Student: A glutamate sits among hydrophobic side chains on the strands of our target, a TusA family sulfurtransferase from Acinetobacter. How does a nanobody fit such a surface?

The target sequence is MENMDLGRINLQGLRCPIPILRIKRMLKNNSDLKNLEVITDHLDVVKDIYLFCQKNEYGCVDQRINDTEFLIVIKI

The starting nanobody is QLQLVESGGGLVQAGGSLRLSCTASGSTLLSGWFRQGPGKEREFVAYIVTRIGNTYYADSVKGRFTISRDNAKNTLYLQMNSLKSEDTAVYYCAAVDASGPATKVWGKGTRVTVSS

Predicted structure:
């Protein structure tokens, strides 16, 4: 049960506004998701994801994992 | 509230190995290890995402450390091999509660000392 409610999306190489549009589409097409794992390589995208999460009252946790990559987990 | 208990820290010779454990009181979405060396800020070591188990490592530990999880025991592990003096730190388990708010919860830490 827990394992069926996590989605994953790779947004590396994408710049605003595309990452947020992809996240919105993912959530629209998968209304049962409770958690979404996101990978990005742009800090501006991380900031946009945080604003998106604040607007929608989603939980949002981020971590830089190396020189180029950030992991974000969105709790819906 | 999610609670995390680390164990397995100790004194080990350079080149040696040590396995840390972290037992969680509830389900986790994302869990991992951070460390804080003497005079340094707390730094990321490794994460594992609960469902598919994607793992992420800091560059300084890739190839030497392995994060894993035992779902039956609700326990997170960090296998540390080829230890160096630079690995000396207090190691903290961190997790995001699967059911609670999307914030990191921290353990008390377990001390690892690597002697030359």
């Amino acid at each position: 049960m827990e394992n069926m409610d996590l989605g994953r999306i790779n947004l590396q190489g994408l710049r605003c506004p595309i990452p947020i549009l992809r996240i919105k589409r993912m959530l629209k097409n998968n209304s049962d998701l409770k958690n979404l794992e996101v990978i990005t390589d742009h800090l501006d995208v991380v900031k946009d994801i945080y604003l998106f999460c604040q607007k929608n009252e989603y939980g949002c946790v981020d971590q830089r994992i190396n020189d180029t990559e950030f992991l974000i987990v969105i709790k819906i | 509230q999610l609670q995390l208990v680390e164990s397995g820290g100790g004194l080990v010779q350079a080149g040696g190995s040590l396995r840390l454990s972290c037992t969680a009181s509830g389900s986790t979405l994302l869990s991992g290890w951070f460390r804080q060396g003497p005079g340094k800020e707390r730094e990321f070591v490794a994460y594992i995402v609960t469902r598919i188990g994607n793992t992420y490592y800091a560059d300084s530990v890739k190839g030497r450390f392995t994060i894993s999880r035992d779902n039956a025991k609700n326990t997170l592990y960090l296998q540390m091999n080829s230890l160096k003096s630079e690995d000396t730190a207090v190691y903290y388990c961190a997790a995001v509660d699967a059911s609670g708010p999307a914030t990191k919860v921290w353990g008390k830490g377990t001390r690892v000392t690597v002697s030359s």

Tutor: The structures are predictions, and every outcome comes from scoring those modelled interfaces, not from measurement. Numbering is sequential along each chain, with no antibody scheme. Your glutamate is target Glu37, which hydrogen-bonds with binder Asn54 and Tyr56. Target Gln63 meets the binder's Phe34, Phe44, Tyr47 and Lys104, while target Lys75 bonds to the backbone of the binder's third binding loop. All mutations are in the binder.

Student: What does V49K do?

Tutor: It is predicted to diminish binding. Binder Val49 rests against target Glu37, and although lysine offers a complementary charge, this candidate has no reliable pose. Perhaps the long, charged side chain fits poorly there.

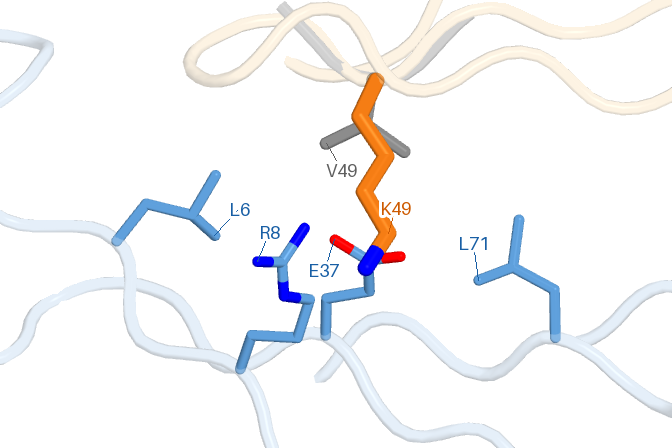
V49K laid onto the earlier pose, with the old side chain gray, the new one orange, and target Leu6, Arg8, Glu37 and Leu71 blue. Only one of the repeated predictions is pictured each time, with dashes for its possible hydrogen bonds; the description keeps to bonds found in a majority of the models.

Student: And T103S, in the third loop?

Tutor: It is predicted to be tolerated, without gain, so it is not kept. Binder Thr103 only grazes target Val61, and serine has no steady partner. The missing methyl group seems to matter little.

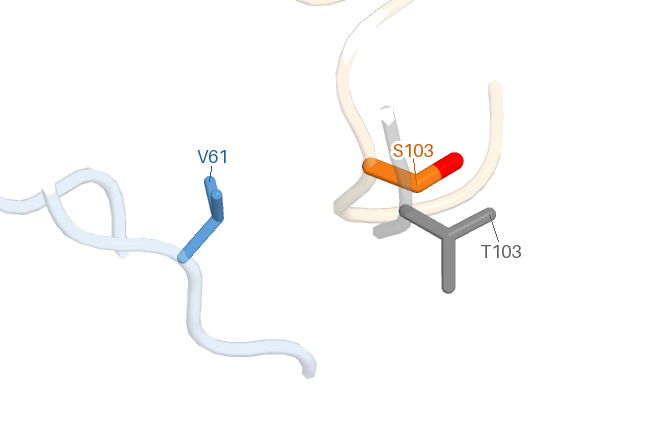
T103S beside target Val61.

Student: What about L30P together with I52V?

Tutor: The pair is inferior by the score. Binder Leu30 lies against target Leu71, and binder Ile52 brushes target Arg8; afterward, the placement is uncertain. Proline might distort the first binding loop, but neither mutation can be blamed individually.

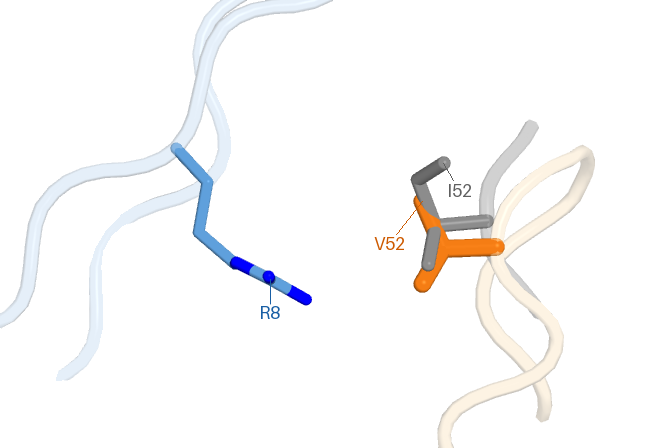
I52V laid onto the earlier pose, near target Arg8.

Student: How does L30K fare alone?

Tutor: It is predicted to bind worse than the start. The leucine touches target Leu71, whereas the lysine candidate cannot be placed with confidence. A charge probably suits that hydrophobic patch poorly.

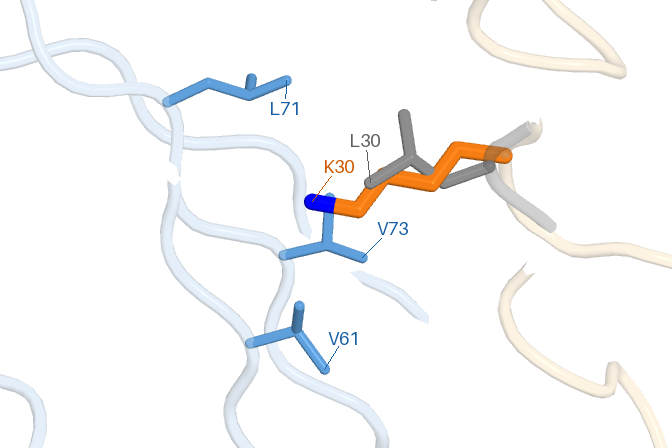
L30K laid onto the earlier pose, with target Val61, Leu71 and Val73.

Student: What happens with T103V?

Tutor: The calculation disfavors it. The threonine's faint contact with target Val61 does not explain this, and the new pose is unreliable. Since serine is tolerated and valine resembles threonine in shape, the hydroxyl may be what counts.

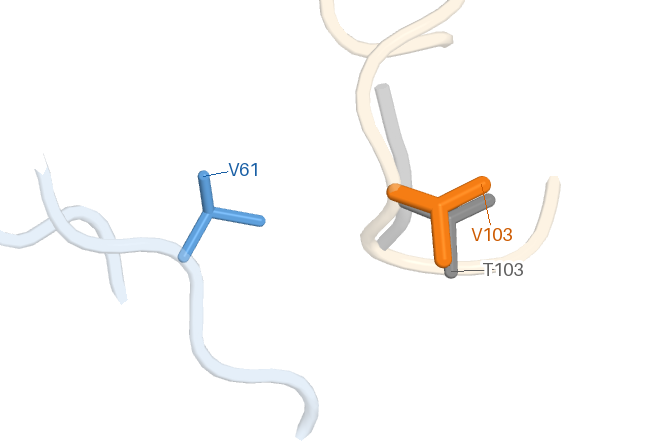
T103V next to target Val61.

Student: Back in the first loop, what of L29F?

Tutor: It is predicted to be damaging. Binder Leu29 nestles against target Asn35 and Val73, and no dependable arrangement emerges with phenylalanine. The ring is still hydrophobic but may be the wrong shape.

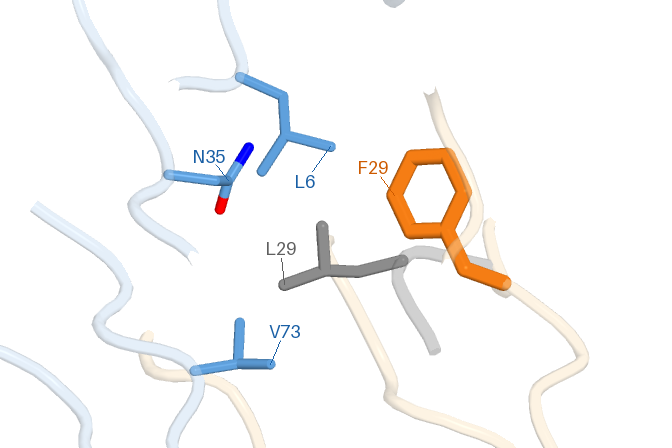
L29F laid onto the earlier pose, with target Leu6, Asn35 and Val73.

Student: And L29S at the same position?

Tutor: This candidate is also predicted to bind worse. Its contacts are uncertain, but a small, polar serine presumably cannot cover target Val73 as leucine does.

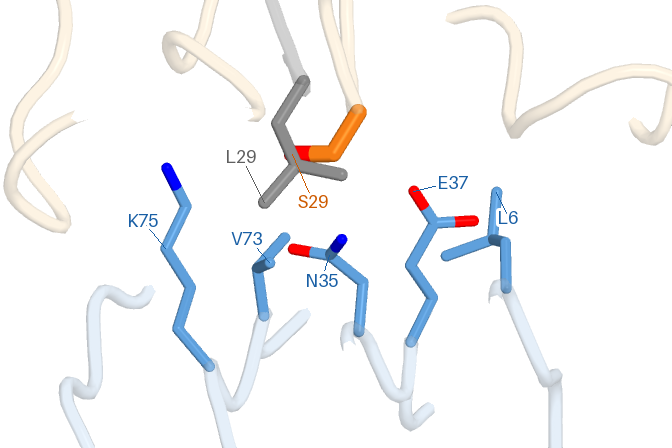
L29S with target Leu6, Asn35, Glu37, Val73 and Lys75.

Student: Suppose S27E is combined with K104Y?

Tutor: They are about level with the start by the score, and neither is kept. Binder Ser27 has no steady target contact, while binder Lys104 hydrogen-bonds to target Gln63. The new pose is doubtful, so whether tyrosine replaces that bond is unknown.

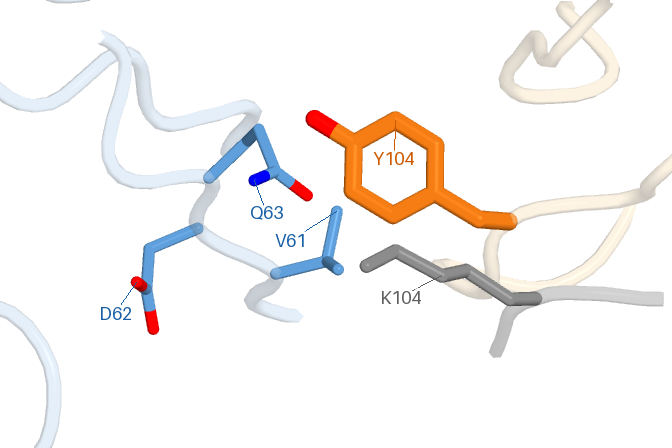
K104Y with target Val61, Asp62 and Gln63.

Student: What does K104R do?

Tutor: It is predicted to boost binding greatly, giving the best design so far. Arginine keeps the hydrogen bond to target Gln63 and adds one to the backbone of target Asp62. Its longer reach and broad, hydrogen-donating tip probably suit this strand. Elsewhere, binder Leu29 gains contact with target Lys75, and binder Leu30 leaves target Leu71.

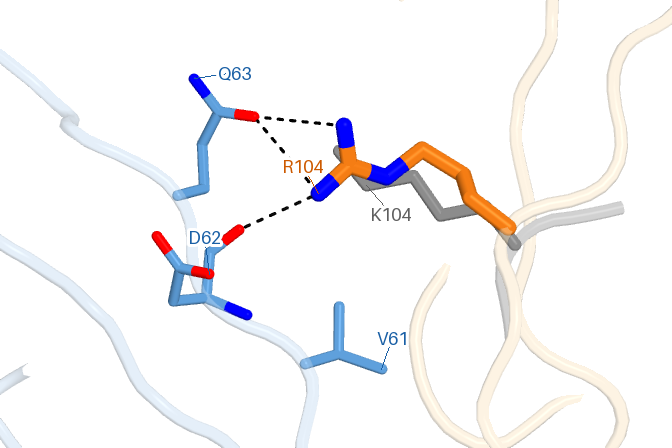
K104R with target Val61, Asp62 and Gln63.

Student: From that design, what about R104L?

Tutor: It is far inferior by the score, so arginine stays. No trustworthy pose emerges, and a leucine side chain cannot make the arginine's hydrogen bonds to target Asp62 and Gln63. The position appears to prefer a long hydrogen-bond donor.

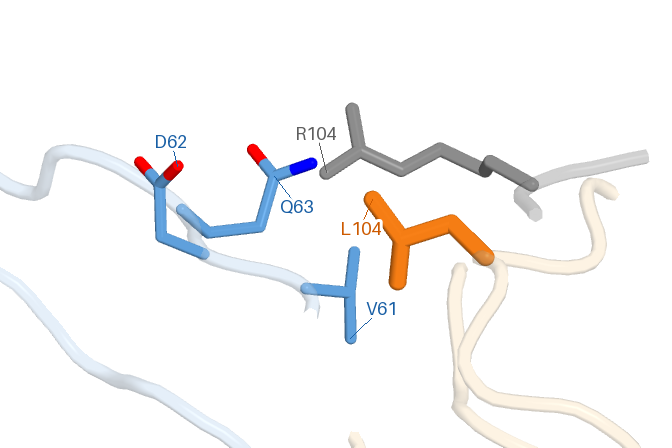
R104L with target Val61, Asp62 and Gln63.

Student: How does A102W compare?

Tutor: It is predicted to bind far worse. Binder Ala102 sits against target Gly59 and Lys75. Tryptophan touches target Gly59, Cys60 and Val61 and bonds to the Cys60 backbone, but the hydrogen bonds from binder Asp97 to target Lys75 and from binder Arg104 to target Gln63 disappear. Its bulk seems to buy local contacts at its neighbors' expense.

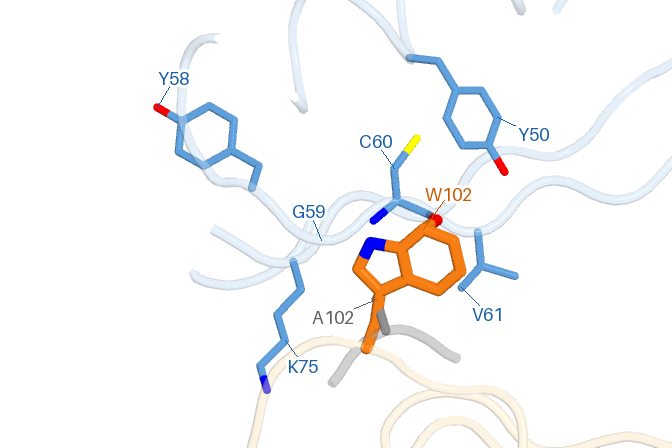
A102W with nearby target residues, including Gly59, Cys60, Val61 and Lys75.

Student: And L29A?

Tutor: The calculation strongly disfavors it. In the best design so far, the leucine touches target Asn35, Val73 and Lys75; with alanine, the docking is uncertain. Taken with phenylalanine and serine, this suggests a need for a medium-sized aliphatic side chain.

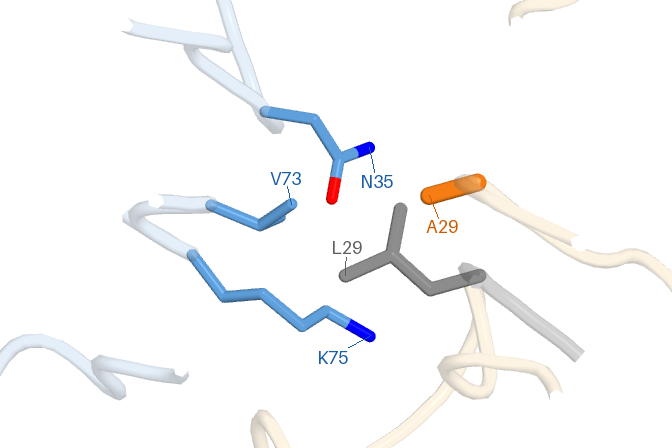
L29A with target Asn35, Val73 and Lys75.

Student: What about T50I, in the second binding loop?

Tutor: It is predicted to be very damaging. Binder Thr50 only skims target Leu6, and the isoleucine candidate has no convincing placement, so the contacts do not explain the loss.

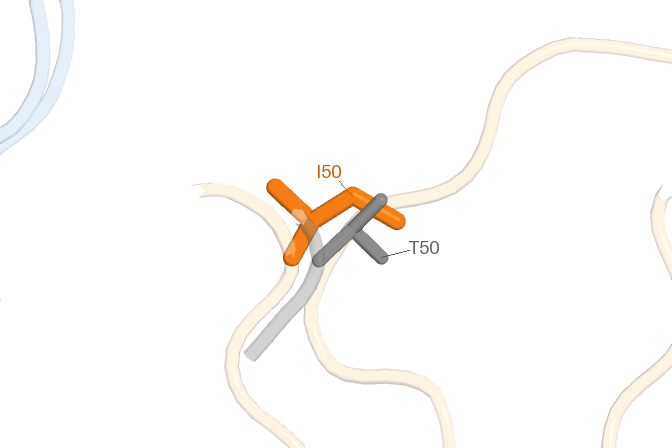
T50I laid onto the earlier pose, with no target residue close enough to draw.

Student: What comes of S99P?

Tutor: Predicted binding diminishes sharply. Serine and proline both merely brush target Lys75, so contacts offer little explanation. Proline might restrict the backbone shape this loop needs.

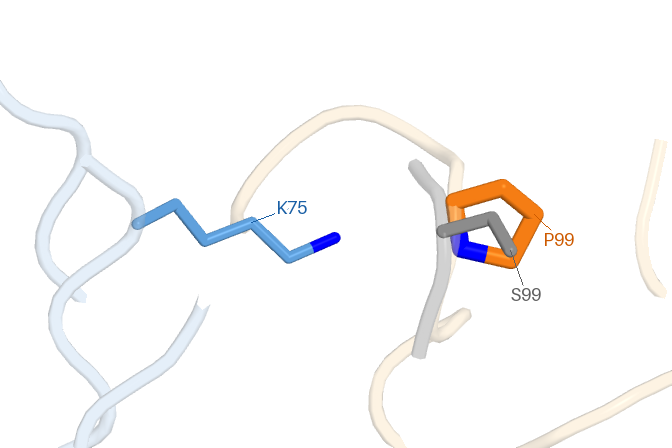
S99P near target Lys75, with the old binder laid onto the new pose.

Student: How about V49I with D97A?

Tutor: Together they are predicted to be advantageous, and both join Arg104 in the best design so far. Binder Val49 by now only grazes target Leu6 and Glu37, whereas isoleucine settles against Glu37. Binder Ala97 keeps the aspartate's hydrogen bond to target Lys75, since that bond uses the backbone. Neither mutation can take sole credit. Binder Arg104 also loses its bond to target Asp62, which therefore seems dispensable.

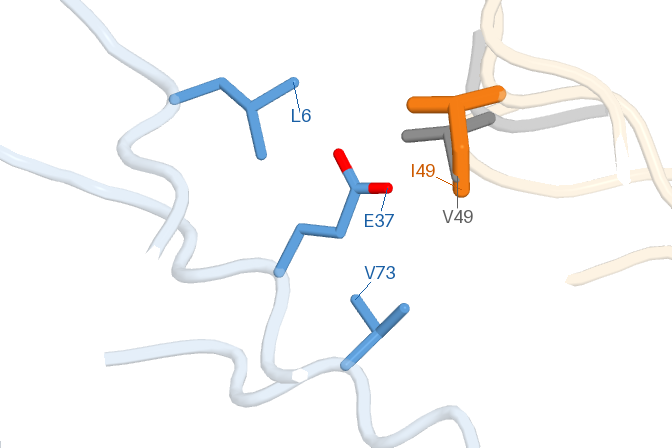
V49I with target Leu6, Glu37 and Val73.

Student: What does A102L do in that design?

Tutor: It is strongly disfavored by the calculation. Leucine keeps contact with target Gly59 but trades target Lys75 for Cys60. Binder Leu29 and Ala97 also lose target Lys75, and binder Val96 loses target Val61, although binder Arg104 regains target Asp62. As with tryptophan, extra bulk probably displaces the loop.

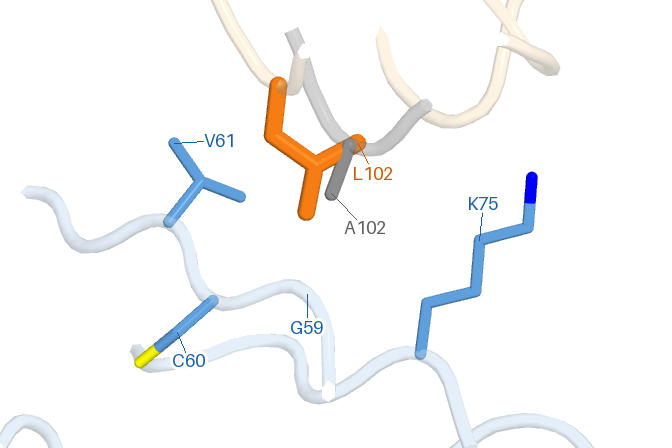
A102L with target Gly59, Cys60, Val61 and Lys75.

Student: And I52S?

Tutor: It is predicted to bind far better and becomes the best design so far. The isoleucine leans on target Leu6, whereas serine hydrogen-bonds to target Glu37. Binder Arg51 now covers target Leu6, binder Tyr56 bonds to target Arg8, and binder Leu30 meets target Val73. Some packing is lost, including binder Ala102 against target Lys75. A small hydroxyl side chain plausibly satisfies the carboxylate while letting its neighbors resettle.

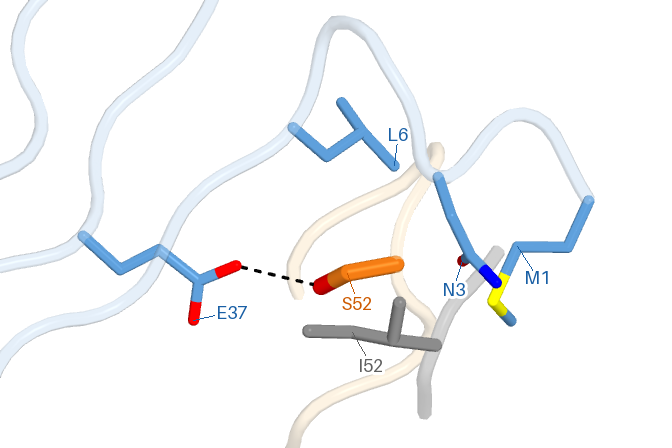
I52S with target Met1, Asn3, Leu6 and Glu37.

Student: What about G100Q?

Tutor: It is predicted to be tolerated, with no clear gain, so glycine stays. The glycine backbone hydrogen-bonds to target Lys75, while glutamine only skirts target Glu57, Tyr58, Gly59 and Lys75. Binder Ala97 loses its bond to that lysine too. The contacts do not explain why this costs so little.

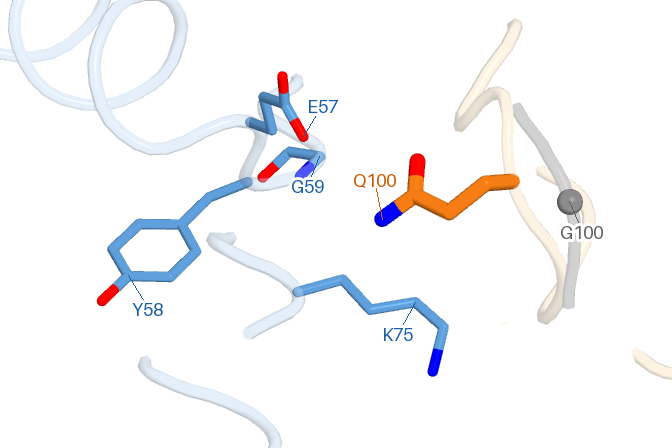
G100Q with target Glu57, Tyr58, Gly59 and Lys75.

Student: Which design ranks highest overall?

Tutor: The one carrying V49I, I52S, D97A and K104R. It is far superior to the start by the score, and its interface is predicted with confidence.

Its sequence is QLQLVESGGGLVQAGGSLRLSCTASGSTLLSGWFRQGPGKEREFVAYIITRSGNTYYADSVKGRFTISRDNAKNTLYLQMNSLKSEDTAVYYCAAVAASGPATRVWGKGTRVTVSS

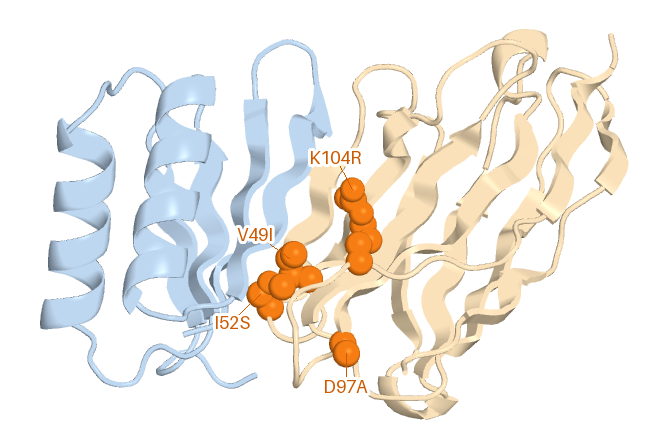
The whole final complex, with the target pale blue, the binder pale orange, and side chains that differ from the start as orange spheres.

Student: So what does this target want from a binder?

Tutor: The predictions favor hydrogen-bond donors around target Glu37, supplied by binder Ser52, Asn54 and Tyr56, with aliphatic Ile49 alongside. That tyrosine also covers target Ile39, Ile65 and Leu71, and binder Arg51 forms a salt bridge with target Asp5. At target Gln63, they favor binder Arg104 as a donor, with the aromatic Phe34, Phe44 and Tyr47 packed nearby. The roles of the unmutated residues rest on modelled contacts alone.

They also favor leucines at binder positions 29 and 30 against target Val73, a small alanine at 102 against target Gly59, and a hydroxyl at 103, in a loop that offers its backbone to target Lys75. They disfavor lysine at binder positions 30 and 49, a ring or a short side chain at 29, isoleucine at 50, proline at 99, leucine at 104, and bulk at 102, even when it brings new contacts.